A glutamate on one of the target's helices, beside a patch of nonpolar side chains, gave this site its character: it formed hydrogen bonds with both CDR1 and CDR3 of the starting binder. The target was a bacterial RelE/ParE family toxin from a type II toxin-antitoxin system, and the binder was a 115-residue nanobody. All structures, and all judgments of whether binding rose, fell or held, came from computation rather than measurement.

Target sequence: MNNVKEYRVITTPTFEREMKKLLKRNPRAAEQTEQLLEFLKTDPYNRSGMRDIKKLTDVKEGEGQWRIRTGNYRVRYDIIGEEVVLHFVGHRR

Starting nanobody: QVQLQESGGGLVQAGGSLRLSCAASGSIGILVDWTWYRQAPGKQREWVATMFRDGSTEYASSVEGRFTLSRDNAKNTVYLQMNSLKPEDTAVYYCNLKQWGINYWGQGTQVTVSS

Numbering here is sequential along each chain and follows no antibody scheme. The glutamate was Glu34, and its partners on the binder were the backbone of Ile30 and the CDR3 residue Trp100. That tryptophan also lay against the target's Thr11, Phe15, Glu16, Met19, Lys20 and Leu37. Each variant was made from the incumbent, the best design so far, and compared with it.

## Variant 1: Q99I and G101Q

In the binder's CDR3, Gln99 rested against the target's Leu23, and Gly101 grazed its Lys20. Bearing Q99I and G101Q, the binder was predicted to bind less strongly. It could not be placed reliably on the target, so its new contacts were unknown, and neither change could be blamed alone.

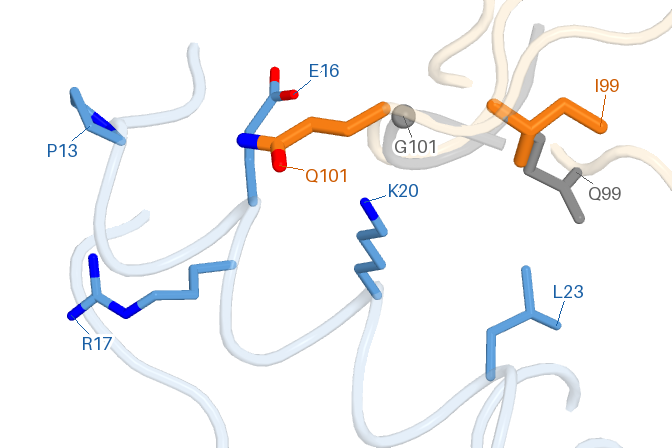
Q99I and G101Q, with old side chains in gray, new ones in orange, and the target's Pro13, Glu16, Arg17, Lys20 and Leu23 in blue. In every panel, a dashed line is a polar contact in that particular model; a bond that most other predictions lack is treated as absent in the text.

## Variant 2: S27A

Ser27 in CDR1 made light contact with the target's Glu31. The model said S27A left binding about as strong as before, and the incumbent stayed. Alanine's contacts were uncertain, but the serine hydroxyl seemed to contribute little.

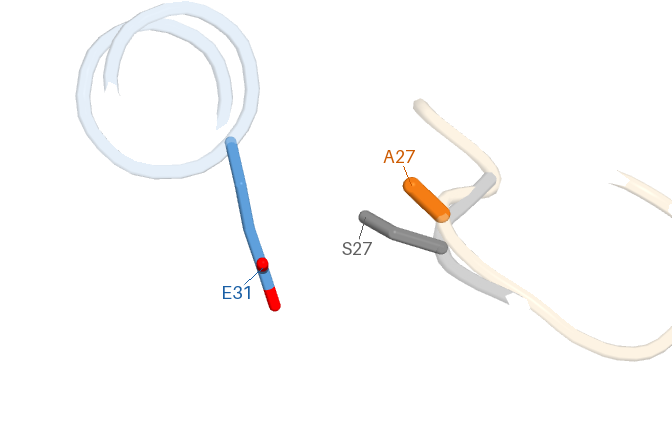
S27A with the target's Glu31.

## Variant 3: L31D and I102L

The binder's Leu31 skimmed the target's Val9, Thr11, Glu34 and Leu37, while Ile102 in CDR3 leaned on the target's Lys20, Leu23 and Lys24. L31D and I102L, applied together, yielded a looser predicted binder with no dependable pose. A charge beside nonpolar residues could have been costly, as could leucine's different branching.

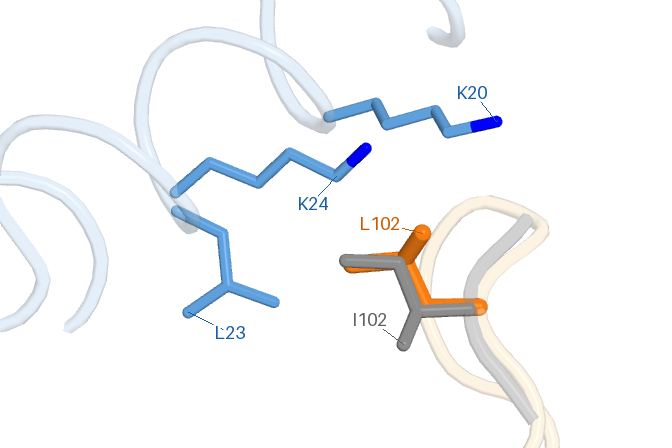
I102L laid onto the incumbent's pose, with the target's Lys20, Leu23 and Lys24.

## Variant 4: Y104D

Tyr104, at the end of CDR3, just reached the target's Leu23. Due to Y104D, the modelled interaction was undermined. The aspartate's position was unresolved, though a short, charged side chain would be a poor substitute for a ring near leucine.

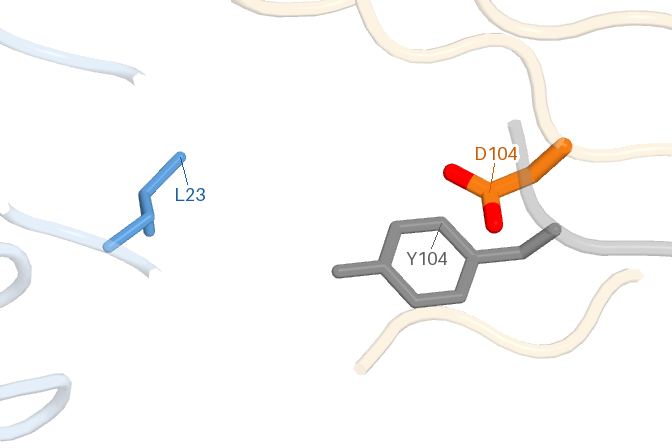
Y104D with the target's Leu23.

## Variant 5: Y104G

Y104G removed the same binder side chain, which had brushed the target's Leu23, without adding a charge. With this substitution, the binder was expected to hold the target less strongly, and its placement was unclear. Both results suggested that the tyrosine itself mattered, perhaps as a support for CDR3.

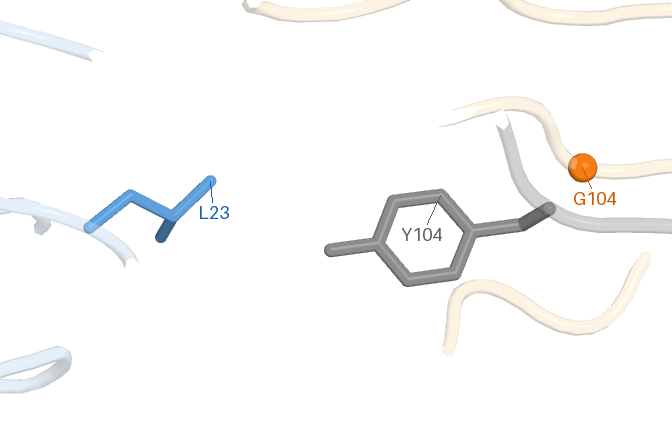
Y104G with the target's Leu23.

## Variant 6: I30A

Besides its backbone hydrogen bond to the target's Glu34, the binder's Ile30 sat against the target's Glu38. According to the model, I30A left the strength of the interface about the same, and it was not kept. Alanine made only glancing contact with the target's Glu34, Glu38 and Lys41, implying that isoleucine's extra bulk had added little.

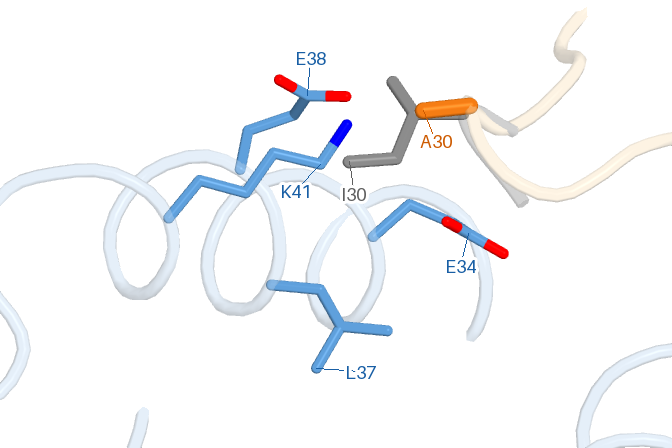
I30A with the target's Glu34, Leu37, Glu38 and Lys41.

## Variant 7: G29A

Gly29 in CDR1 lightly touched the target's Glu34. Applying G29A yielded a looser binder in the prediction, without a trustworthy pose. Even a methyl group may have crowded this spot, or the loop may have needed glycine's backbone freedom.

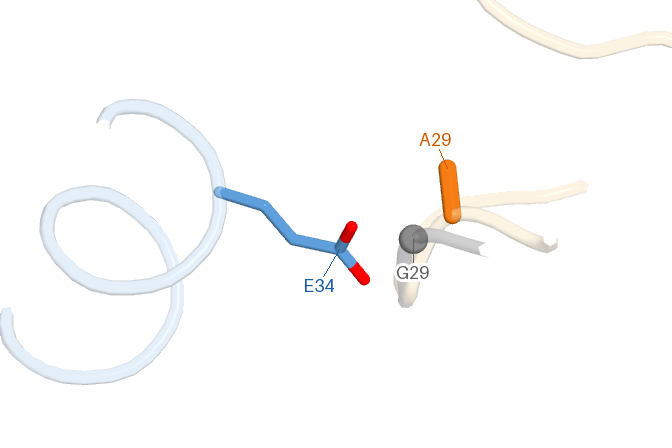
G29A with the target's Glu34.

## Variant 8: G101I

The binder's Gly101, between Trp100 and Ile102, grazed the target's Lys20. G101I undermined the computed interaction. No new contacts could be assigned, but a branched side chain might have distorted the turn that presented those neighbors to the target.

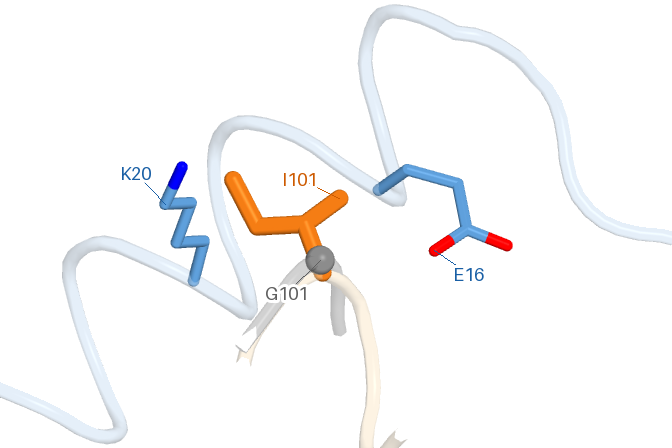
G101I laid onto the incumbent's pose, with the target's Glu16 and Lys20.

## Variant 9: I30F

I30F put an aromatic ring in place of the binder's Ile30, which had contacted the target's Glu34 and Glu38. Bearing this change, the binder was predicted to bind far more strongly, and it became the incumbent. Phe30 settled against the target's Val9, Leu37, Glu38 and Lys41, although the backbone hydrogen bond was no longer seen. The ring probably covered a surface that alanine and isoleucine could not span, formed by nonpolar residues and the carbon stems of charged ones.

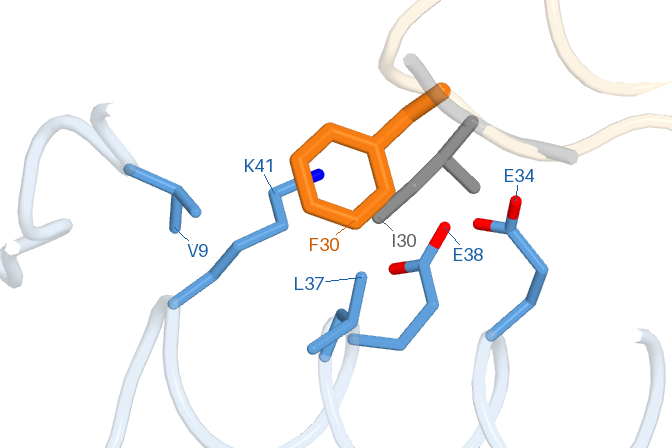
I30F with the target's Val9, Glu34, Leu37, Glu38 and Lys41.

## Variant 10: G29V

With Phe30 beside it, the binder's Gly29 still brushed the target's Glu34. The model said G29V greatly weakened the interface, and it gave no reliable arrangement of the complex. As with alanine, crowding or backbone strain was plausible, and either could have dislodged the adjacent ring.

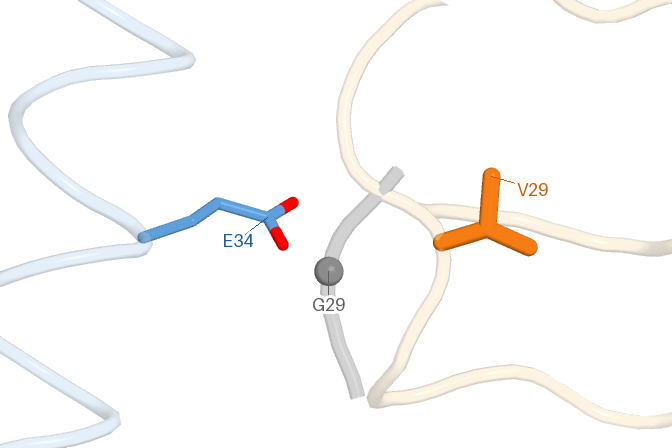
G29V with the target's Glu34.

## Variant 11: R53L and Q99F

Arg53 in CDR2 formed a salt bridge with the target's Glu16, and the binder's Gln99 now only skimmed the target's Leu23 and Glu34. R53L and Q99F yielded a much looser predicted binder of uncertain placement. Leucine could not form the salt bridge, and phenylalanine may have suited Glu34 poorly, but their effects could not be separated.

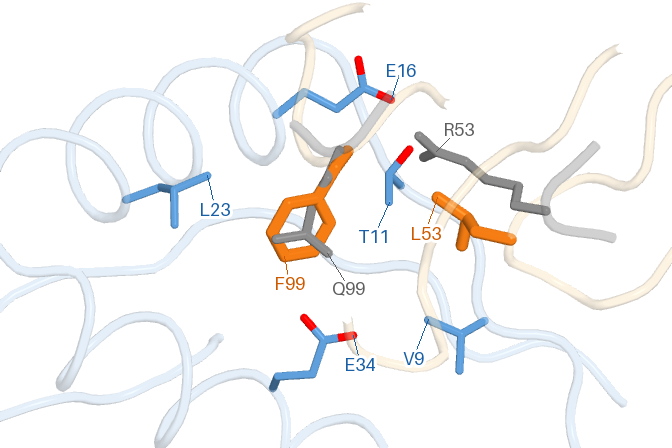
R53L and Q99F with the target's Val9, Thr11, Glu16, Leu23 and Glu34.

## Variant 12: R53K and Q99R

R53K and Q99R replaced the same binder residues, one paired with the target's Glu16 and the other close to its Leu23 and Glu34. Due to these changes, the modelled interaction was reinforced, and both joined I30F in the incumbent. Lys53 kept the bridge to Glu16. Arg99 lay along Leu23 and formed a salt bridge with Glu34, while the binder's Trp100 lost its packing against that glutamate. The new charge pair was a likely source of the gain, although neither change was tested alone.

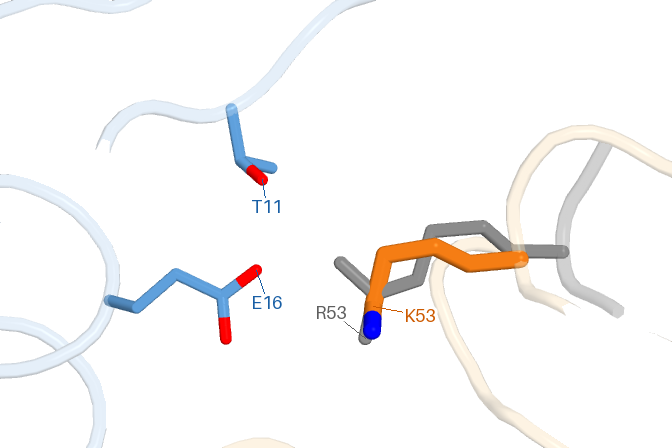
R53K with the target's Thr11 and Glu16.

## Variant 13: L31D

The binder's Leu31 by now sat snugly against the target's Val9 and Thr11. Carrying L31D as its only new change, the binder was expected to bind much less strongly. Its pose was undetermined, but burying a carboxylate against valine would probably cost hydration and return no nonpolar contact.

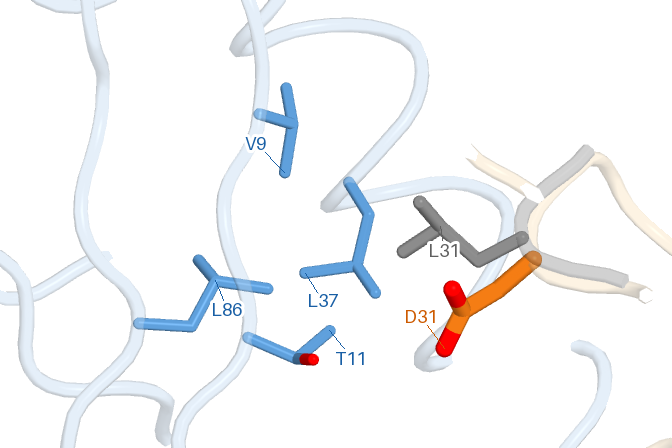
L31D laid onto the incumbent's pose, with the target's Val9, Thr11, Leu37 and Leu86.

## Variant 14: G29D and F30M

In CDR1, Gly29 bordered the target's Glu34, and Phe30 covered its Val9, Leu37, Glu38 and Lys41. In the model, G29D and F30M sharply weakened the interface, leaving no credible pose. Aspartate may have repelled Glu34 or strained the loop, and flexible methionine may have fitted less well than the ring.

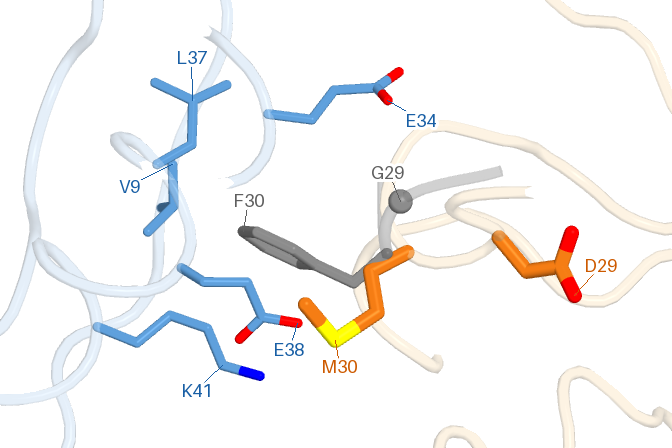
G29D and F30M laid onto the incumbent's pose, with the target's Val9, Glu34, Leu37, Glu38 and Lys41.

## Variant 15: G29Q

G29Q placed a long, neutral side chain where the binder's Gly29 had grazed the target's Glu34. It yielded a far looser binder in the computation. Gln29 made faint contact with the target's Glu38 and Lys41, which did not explain the loss. Since small, branched and polar replacements had all fared badly, the loop probably depended on glycine itself.

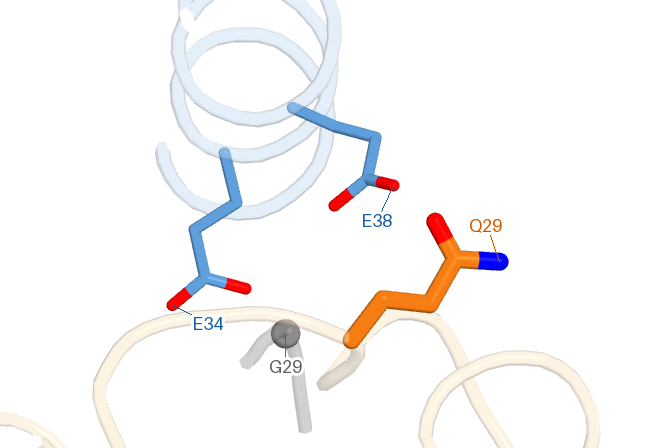
G29Q with the target's Glu34 and Glu38.

## Variant 16: R99D

R99D reversed the charge of the binder's Arg99, which lay on the target's Leu23 and paired with its Glu34. As a result, the predicted interaction was severely undermined. Contacts could not be established, but replacing attraction to Glu34 with repulsion was a likely cause.

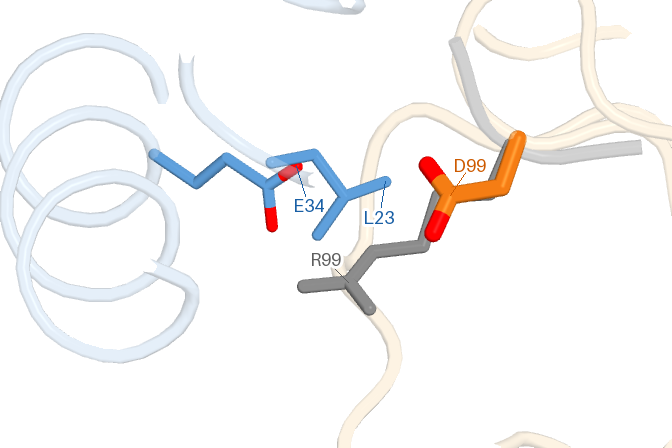
R99D with the target's Leu23 and Glu34.

## Variant 17: R99T

R99T exchanged that arginine, the partner of the target's Leu23 and Glu34, for a short, uncharged residue. Bearing it, the binder was computed to bind far less strongly. Thr99 had no lasting contact with the target. The binder's Trp100 regained its packing against Glu34, while its Ile102 no longer rested on the target's Lys24. Avoiding repulsion was apparently not enough: arginine's reach and positive charge seemed to matter.

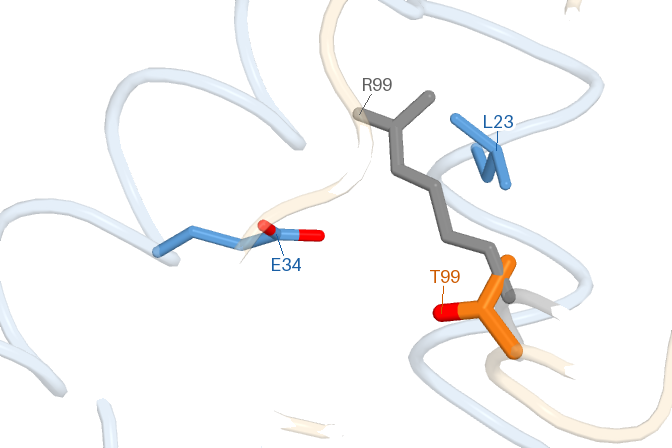
R99T with the target's Leu23 and Glu34.

## Variant 18: K98D

Lys98 in CDR3 made no persistent contact with the target. The model said K98D strengthened the interface, and the variant became the incumbent. Asp98 had no consistent target partner either, and the binder's Trp100 lost its packing against the target's Leu23, so the contacts did not explain the gain. An indirect effect on loop shape or charge balance was possible.

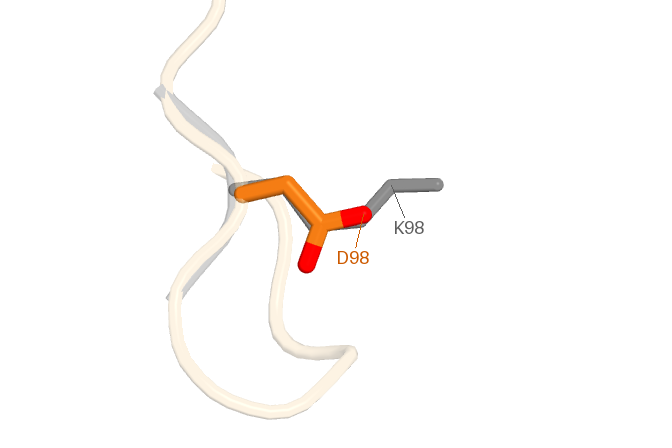
K98D, with no target residue close enough to be drawn.

## The resulting design

The best design overall was variant 18, which carried I30F, R53K, K98D and Q99R. It was predicted to bind far better than the starting nanobody, and its interface was modelled with confidence.

Final nanobody: QVQLQESGGGLVQAGGSLRLSCAASGSIGFLVDWTWYRQAPGKQREWVATMFKDGSTEYASSVEGRFTLSRDNAKNTVYLQMNSLKPEDTAVYYCNLDRWGINYWGQGTQVTVSS

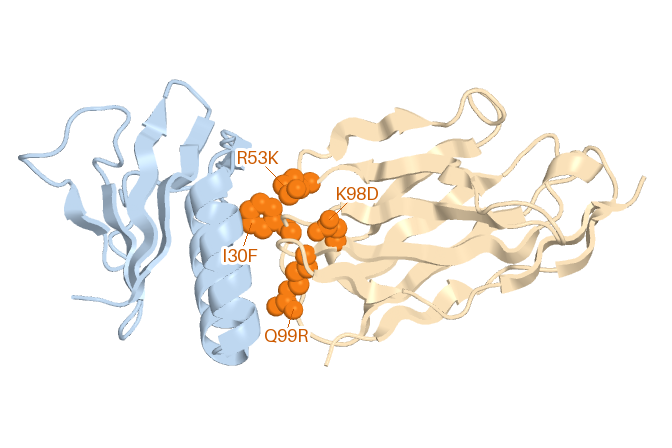
The whole final complex, with the target in pale blue, the binder in pale orange, and the side chains changed by I30F, R53K, K98D and Q99R as orange spheres.

## What this target wanted

The predictions favored an interface carried by CDR1 and CDR3, with a large aromatic side chain in each. Phenylalanine at binder position 30 covered the target's Val9, Leu37, Glu38 and Lys41. The binder's Trp100, which was never varied, spanned the target's Thr11, Phe15, Glu16, Met19, Lys20 and Leu37 and hydrogen-bonded to Glu34. Binder position 99 was best served by a long, positive side chain that reached both Leu23 and Glu34 on the target, while nonpolar Ile102 lay across the target's Lys20, Leu23 and Lys24.

Around this core, the model favored a binder with leucine at 31, aspartate at 98, tyrosine at 104 and glycine at 29 and 101. The binder's Ser27 rested against the target's Glu31, though alanine had been tolerated there early on. The case for a positive residue at binder position 53 was less certain, because it was never changed alone and its salt bridge was not among the final design's main contacts.

The binder changes that the predictions disfavored were adding a side chain at 29, bulk at 101 or an acid at 31, putting a short or acidic residue at 99, and removing the ring at 104.